Researcher: The target is a RadC-like JAB domain-containing protein from Daejeonella, possibly just one domain of it: MKKVSDIKIIYTPKIKHSKLPEIFSAHEAHLLFRKSWDIGKLYLVEQFKAMYLNSNGKVLGIYEISSGGLTYTQVDTRLIFLGAIKCCATSIILAHNHPSGNREPSDSDLRITRRLKEAGRLLEINIWDHLIITPEGYTSMRVSKIIR

The starting design is an 87-residue minibinder: MTLQEALEEYFEDKGFEVFADTEEIDTEDYNYDLALLLEDEEGDNYLFSVFFKAENGELPEDKIEAVQETILDLVENDEGSARVYIN

Predicted structure:
Amino acid sequence: MKKVSDIKIIYTPKIKHSKLPEIFSAHEAHLLFRKSWDIGKLYLVEQFKAMYLNSNGKVLGIYEISSGGLTYTQVDTRLIFLGAIKCCATSIILAHNHPSGNREPSDSDLRITRRLKEAGRLLEINIWDHLIITPEGYTSMRVSKIIR
Amino acid sequence: MTLQEALEEYFEDKGFEVFADTEEIDTEDYNYDLALLLEDEEGDNYLFSVFFKAENGELPEDKIEAVQETILDLVENDEGSARVYIN
Repeated sequence: MKKVSDIKIIYTPKIKHSKLPEIFSAHEAHLLFRKSWDIGKLYLVEQFKAMYLNSNGKVLGIYEISSGGLTYTQVDTRLIFLGAIKCCATSIILAHNHPSGNREPSDSDLRITRRLKEAGRLLEINIWDHLIITPEGYTSMRVSKIIR
Repeated sequence: MTLQEALEEYFEDKGFEVFADTEEIDTEDYNYDLALLLEDEEGDNYLFSVFFKAENGELPEDKIEAVQETILDLVENDEGSARVYIN
């Protein structure tokens, strides 16, 4: 009697990759994030999102990670990378909003970004950038040379 | 009329939902980077960057029309993303 199962891992995308937008810059990433963001919430609460990219820079999806409070204690690293693995992403662009309009990253924003980059390095999933989105604009941590 | 305003008007008139933003840049050949996101009626997204040199974001009418036609052609050929450079 044989009781060993075979396990297969299969990914079936719902949208052809040729139809997906490709990101070349933080400027383009910001537009796509802003389209996905509830405009009313931009002024009201902090939200955290991840954009998943394949090796060609195609956008596989945007995942809303709701944290509402202390960002680095309420941002679950496992959920961020679970999303990336599930859709076969090789890169992630992070974004969160500052309802106050302050474009500067907080110390907690820097700490969570470094923590996610370290976890990503081990998983071979690159954190390309972290955007701070405000009602009137954005800051790219990569373009501003706050992160590599 | 700025290039951004012209593109917004042109593609909105054609039934797209349009998101656009223009940034000043400091490169040898270009001083503006316009990002343009078009969504068609089927929900397909088209994402372009347009690099150009202008005063106050404005271009001559013939260059505006050339950009409009170039982007429309890319969309009609199902090109989901491209970079457009204006000389």

How does it sit?

Modeller: All structures and binding effects here are predictions from modelled interfaces, not measurements. The binder lays a four-stranded sheet against the target. From its first two strands, F19, L37 and E39 meet the target helix bearing L31, L32 and K35, while D21, E23 and A35 gather around target H27. Binder L47 and S49, on the third strand, meet target E28. Binder D78, S81 and R83 follow the target from K19 to F24.

Researcher: The first trial is L47S. This binder leucine rests against target P21 and E28. Could the edit boost affinity?

Modeller: No, predicted binding falls sharply. Serine hydrogen-bonds to the backbone of target E22 but gives up the leucine's packing, and neighbouring contacts shift. A small polar group probably leaves too much space unfilled.

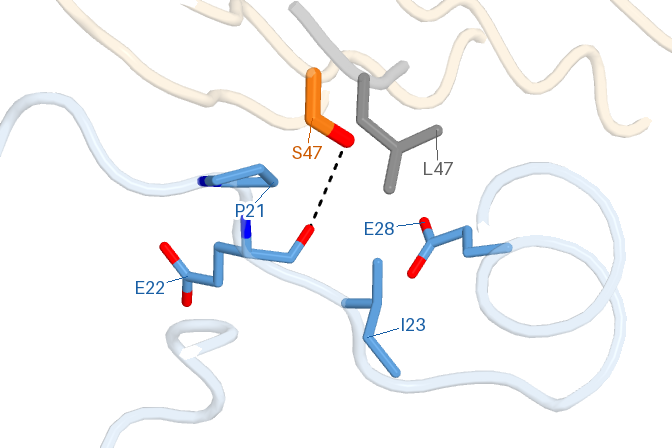
L47S near target P21, E22, I23 and E28, with the old side chain gray, the new one orange and target residues blue. Here and below, any dashes link polar atoms that lie close in one sampled model; the text follows the consensus of the predictions, so the two can differ.

Researcher: Binder E23, on the first strand, touches target H27 and Y138 and hydrogen-bonds to the tyrosine. What's the verdict on E23D?

Modeller: Unfavorable: weaker predicted binding. Aspartate keeps the hydrogen bond and the H27 contact but no longer packs against Y138. Glutamate's extra reach may matter.

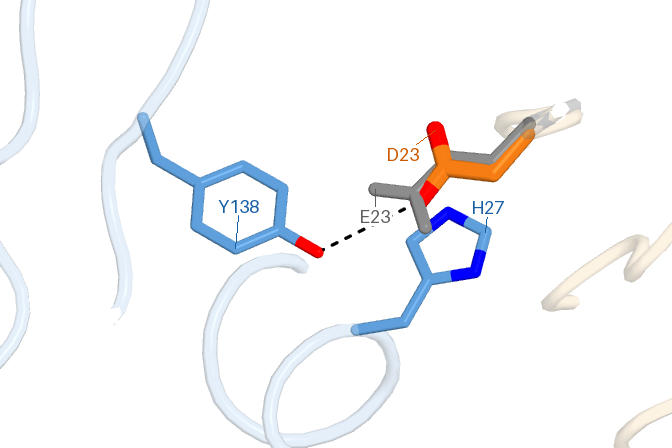
E23D beside target H27 and Y138.

Researcher: In a binder loop, D78 lies against target K19 and forms a salt bridge with it. Is D78E a gain, loss or wash?

Modeller: A predicted wash. Glutamate only grazes K19, so that salt bridge seems to contribute little. The starting design remains the best design so far.

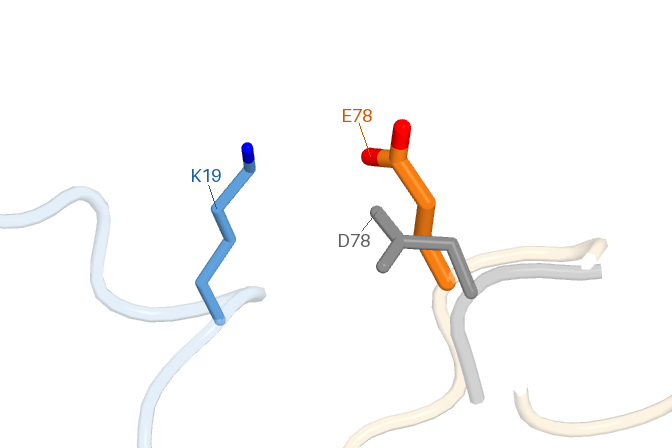
D78E with target K19.

Researcher: Back to binder L47 and its contacts with target P21 and E28. How does L47Y change binding?

Modeller: It is expected to erode binding badly. No reliable bound arrangement emerges, so there are no new contacts to describe. A large, rigid ring may not fit where leucine does.

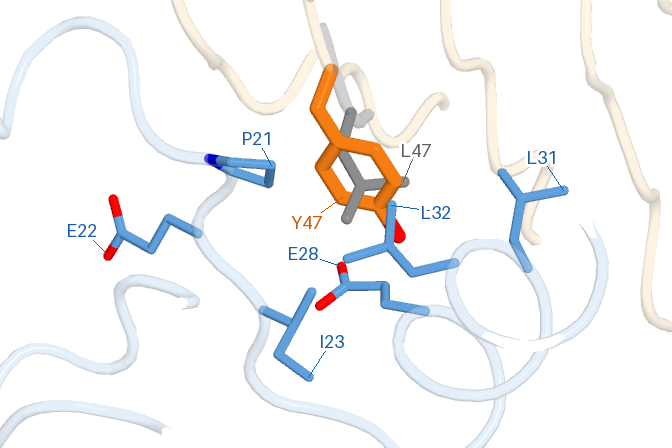
L47Y among target P21, E22, I23, E28, L31 and L32.

Researcher: E23R reverses the charge of the binder glutamate that meets target H27 and Y138. Positive, negative or null for affinity?

Modeller: Negative, by the prediction. Arginine touches and hydrogen-bonds to H27 but loses Y138. Taken with aspartate, this suggests the site suits an acid of glutamate's length.

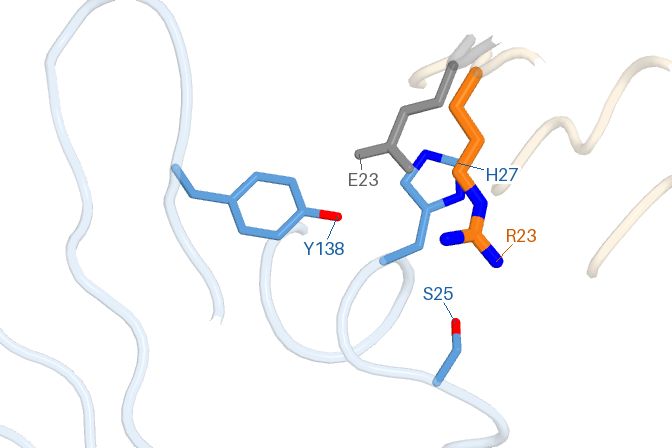
E23R with target S25, H27 and Y138.

Researcher: Binder A20, on the first strand, only brushes target L31. Could A20G strengthen binding?

Modeller: No, predicted binding stays level. Glycine is just as marginal to L31, so the methyl group apparently does little at the interface.

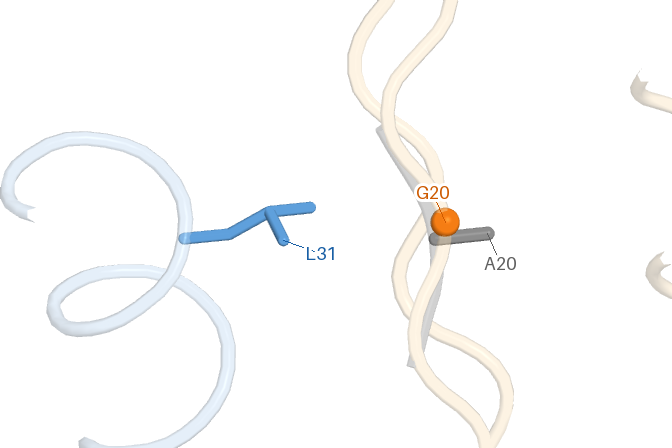
A20G near target L31.

Researcher: Binder G80 sits in a loop, in faint contact with target P21. What's the verdict on G80S?

Modeller: Favorable: stronger predicted binding. Serine makes a hydrogen bond to the backbone of target L20. Loops often leave backbone groups free for a partner, and a short hydroxyl side chain seems well placed to reach this one. G80S is carried forward in the best design so far.

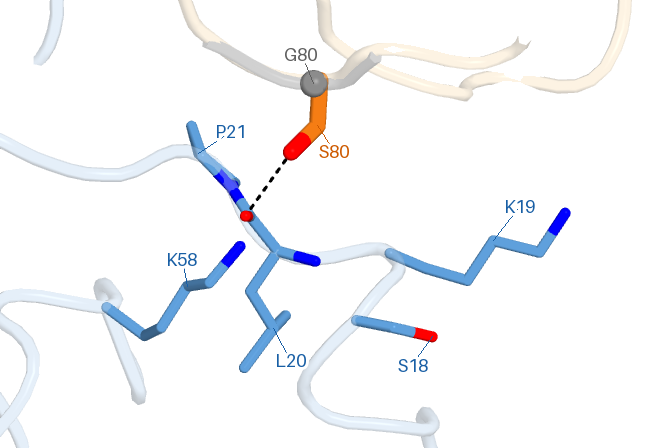
G80S alongside target S18, K19, L20, P21 and K58.

Researcher: On the second strand, binder E39 leans on target K35 and makes a salt bridge with it. E39R: gain, loss or wash?

Modeller: A large predicted loss. Arginine puts a positive charge close to the lysine, probably turning attraction into repulsion. A new salt bridge from binder D44 to target K19 does not make up for it.

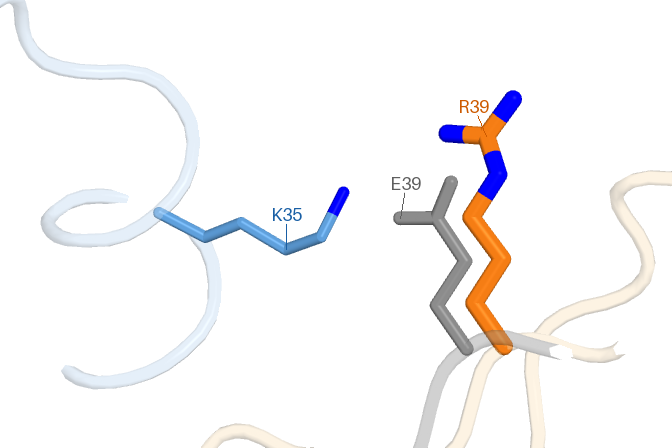
E39R next to target K35.

Researcher: In the best design so far, binder L47 touches target L32 as well as P21 and E28. What does L47M do?

Modeller: It leaves predicted binding as it is, so leucine stays. Methionine keeps only the E28 contact, yet is tolerated where serine and tyrosine are not. A medium-sized nonpolar side chain seems to be what counts.

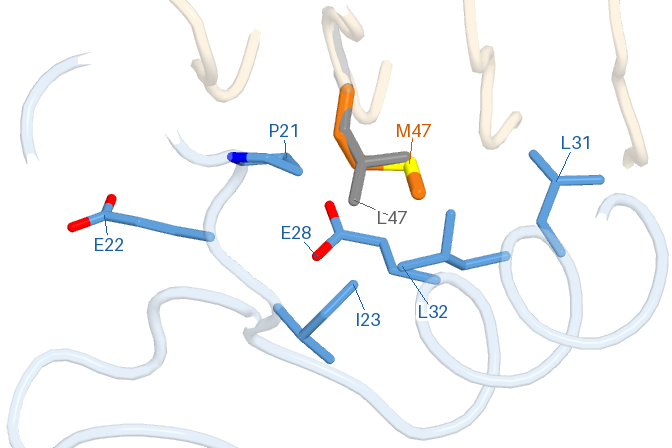
L47M surrounded by target P21, E22, I23, E28, L31 and L32.

Researcher: Binder S81, on the fourth strand, sits against target E22 and hydrogen-bonds to its backbone. How would you rate S81A?

Modeller: Negative for predicted affinity. Alanine still touches E22, but the hydrogen bond goes, as does binder L47's contact with target P21. The hydroxyl probably helps hold this target loop against the sheet.

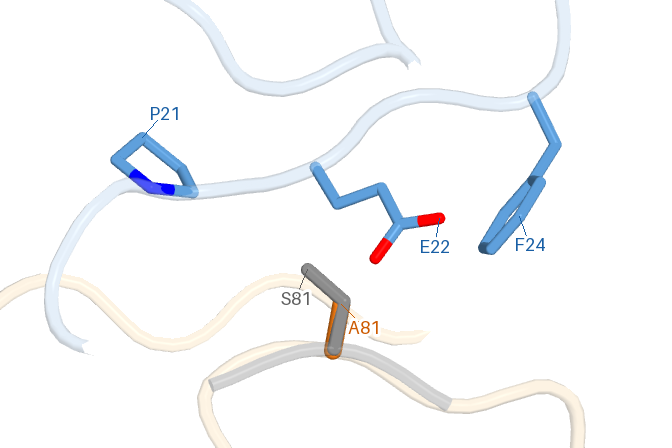
S81A by target P21, E22 and F24.

Researcher: Could A20N, at the binder alanine that skims target L31, improve binding?

Modeller: No, binding is expected to stay level. Asparagine hardly reaches L31 either. With glycine also neutral, the position looks peripheral.

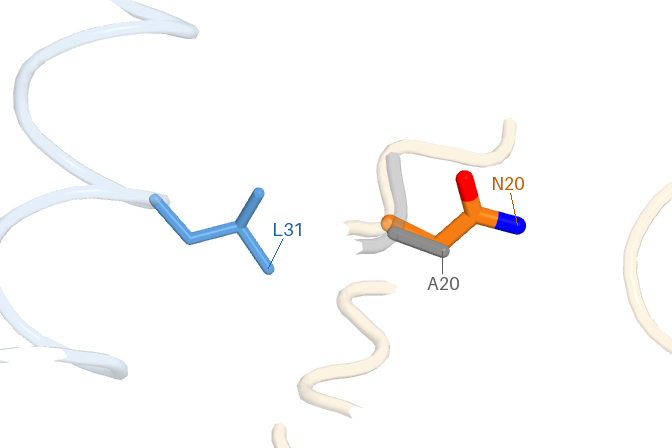
A20N near target L31.

Researcher: Its neighbour, binder F19, lies against target L31 and K35. What's the verdict on F19Y?

Modeller: Indifferent: no real predicted change. Tyrosine keeps K35 and lets go of L31, which binder A35 now touches. Either ring seems adequate here, and phenylalanine stays.

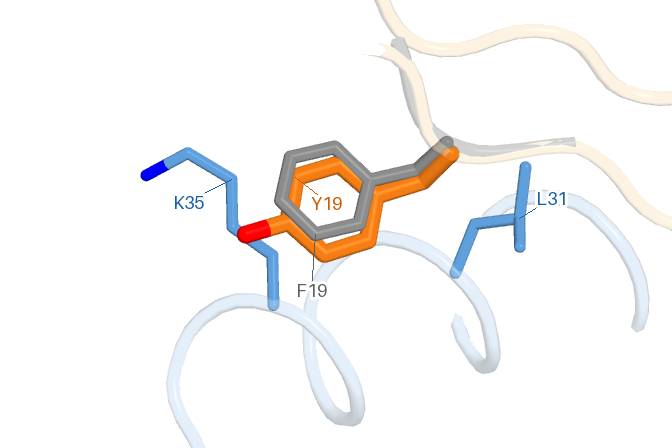
F19Y with target L31 and K35.

Researcher: Binder N45, on the third strand, makes only glancing contact with target K35. Is N45R a gain, loss or wash?

Modeller: A predicted loss. Arginine packs against target P21 and K35, but brings its positive charge near the lysine. Binder E39 stops packing on K35, while binder D44 gains a salt bridge to target K19. Repulsion may contribute, as might losing the small polar asparagine.

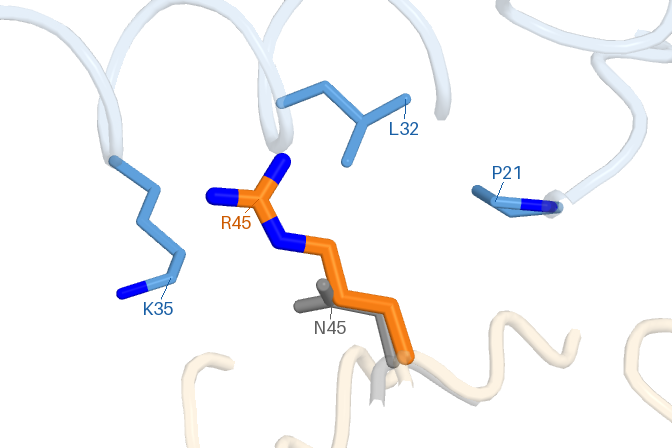
N45R among target P21, L32 and K35.

Researcher: S81D puts an acid in place of the binder serine that touches target E22 and bonds to its backbone. How does binding change?

Modeller: It erodes heavily in the prediction. Aspartate keeps the backbone hydrogen bond but sits close to E22's own negative charge. Binder S80 loses its bond to target L20, and binder F19 and L47 lose packing, though binder A35 picks up target L31. Together with alanine, this suggests the position needs a hydrogen bond without a negative charge.

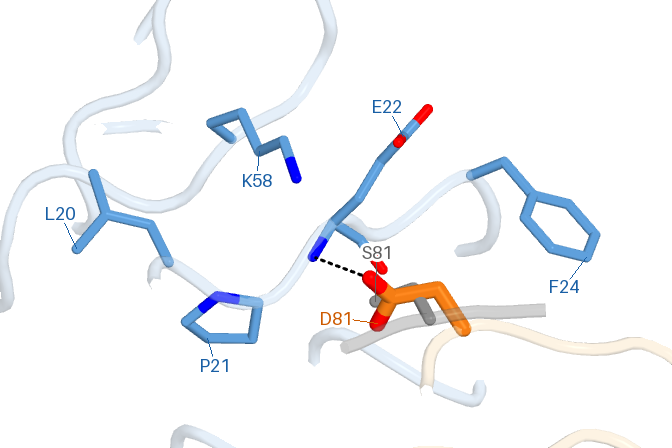
S81D with target L20, P21, E22, F24 and K58.

Researcher: Binder L37, on the second strand, packs against target L31, L32 and K35. Is L37F positive, negative or null?

Modeller: Positive for predicted affinity. Phenylalanine rests on L32 and K35, and the interface resettles. Binder A35 takes up target L31, binder D33 reaches target H27, and binder N45 meets target P21. Meanwhile binder D21 packs less against H27, and binder E39 loses its contact and salt bridge with K35. The broader ring may suit the leucine and the lysine's hydrocarbon stem, though the resettling could matter too. L37F joins G80S in the best design so far.

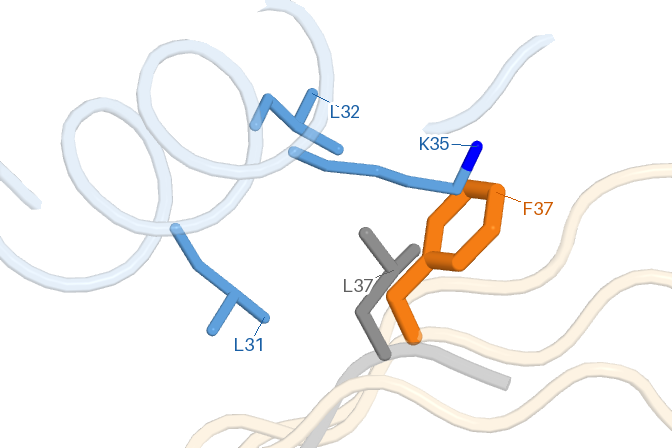
L37F against target L31, L32 and K35.

Researcher: Binder S80 now touches target K19 and hydrogen-bonds to target K58 and the L20 backbone. Could S80A boost affinity?

Modeller: No, predicted binding drops steeply, and the complex has no dependable pose. Alanine lacks the hydroxyl, which supports the idea that hydrogen bonding is what makes serine preferable to glycine here.

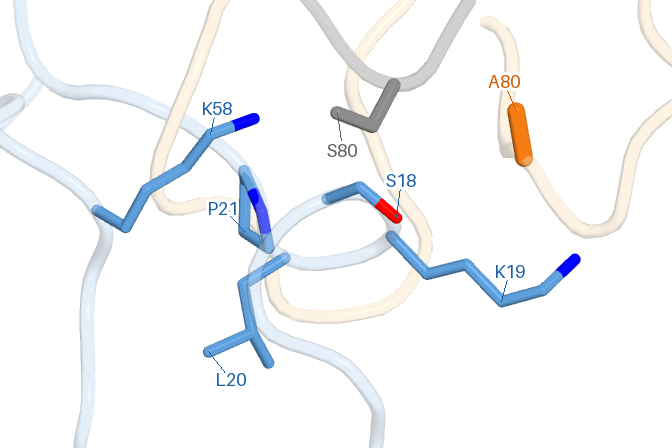
S80A laid onto the earlier design's pose, with target S18, K19, L20, P21 and K58.

Researcher: Binder A82, on the fourth strand, scarcely meets target F24. What's the verdict on A82V?

Modeller: Unfavorable: much weaker predicted binding, with no trustworthy placement on the target. The contacts don't explain it. Valine might crowd the binder's own fold, but that is a guess.

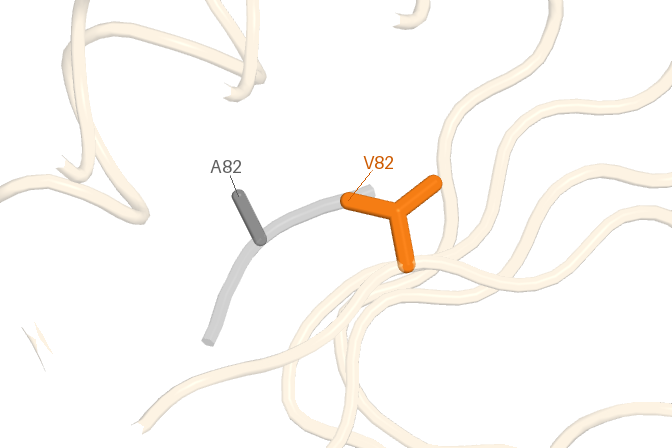
A82V laid onto the earlier design's pose, with no target residue close enough to draw.

Researcher: With S80 and F37 in place, binder E23 touches target H27 and hydrogen-bonds to target Y138. E23D on this background: gain, loss or wash?

Modeller: A predicted loss again. Aspartate keeps both interactions, so lost Y138 packing can't be the whole explanation for its earlier result. The shorter chain may make the same contacts with poorer geometry.

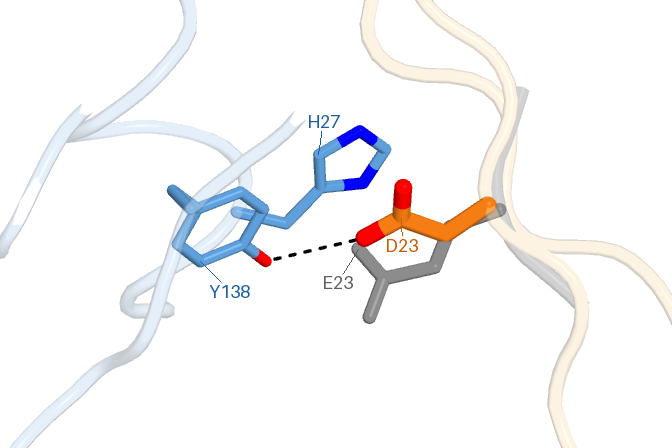
E23D with target H27 and Y138.

Researcher: Binder N45 now rests against target P21. How does N45L change binding?

Modeller: It weakens predicted binding. Leucine also touches P21, so the contacts give no clear reason. Since arginine fares poorly too, a small, neutral polar group may suit this spot.

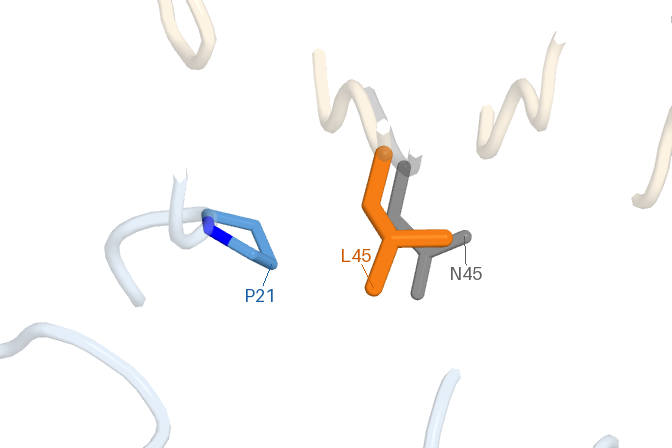
N45L next to target P21.

Researcher: Which design is best overall?

Modeller: The one carrying G80S and L37F, whose modelled interface is confident and whose predicted binding is far better than the start's: MTLQEALEEYFEDKGFEVFADTEEIDTEDYNYDLALFLEDEEGDNYLFSVFFKAENGELPEDKIEAVQETILDLVENDESSARVYIN

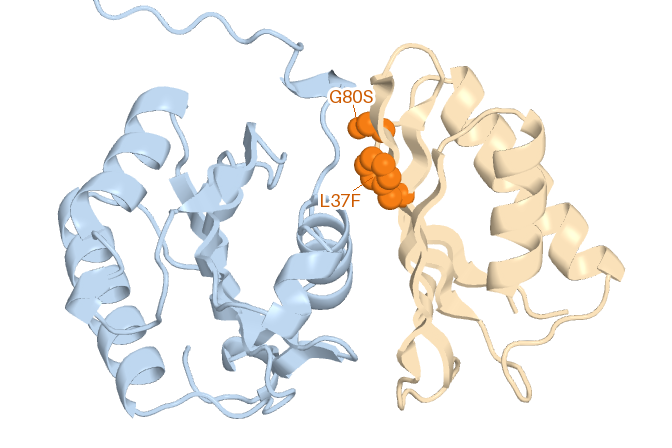
The final complex, with the target pale blue, the binder pale orange and the side chains that differ from the start as orange spheres.

Researcher: So what does this target want from a binder?

Modeller: The predictions favor nonpolar packing flanked by well-placed hydrogen bonds. On the binder, that means phenylalanine at 37 against target L32 and K35, and leucine or methionine at 47, beside target E28. Phenylalanine and tyrosine both serve at 19. Serines at 80 and 81 bond to the backbone of the target loop at L20 and E22. Glutamate is preferred at 23, by target H27 and Y138, and asparagine at 45, by target P21. Positions 20 and 78 tolerate the edits tried.

Other binder contacts appear in the final model but go untested: E17 with target K35, D21 and D33 with H27, A35 with H27 and L31, S49 with E28, and R83 with F24.

The predictions argue against positive charge near target K35 and negative charge at binder 81, next to target E22. They also disfavor removing either serine hydroxyl, putting a very small or bulky aromatic side chain at binder 47, and enlarging binder A82 to valine.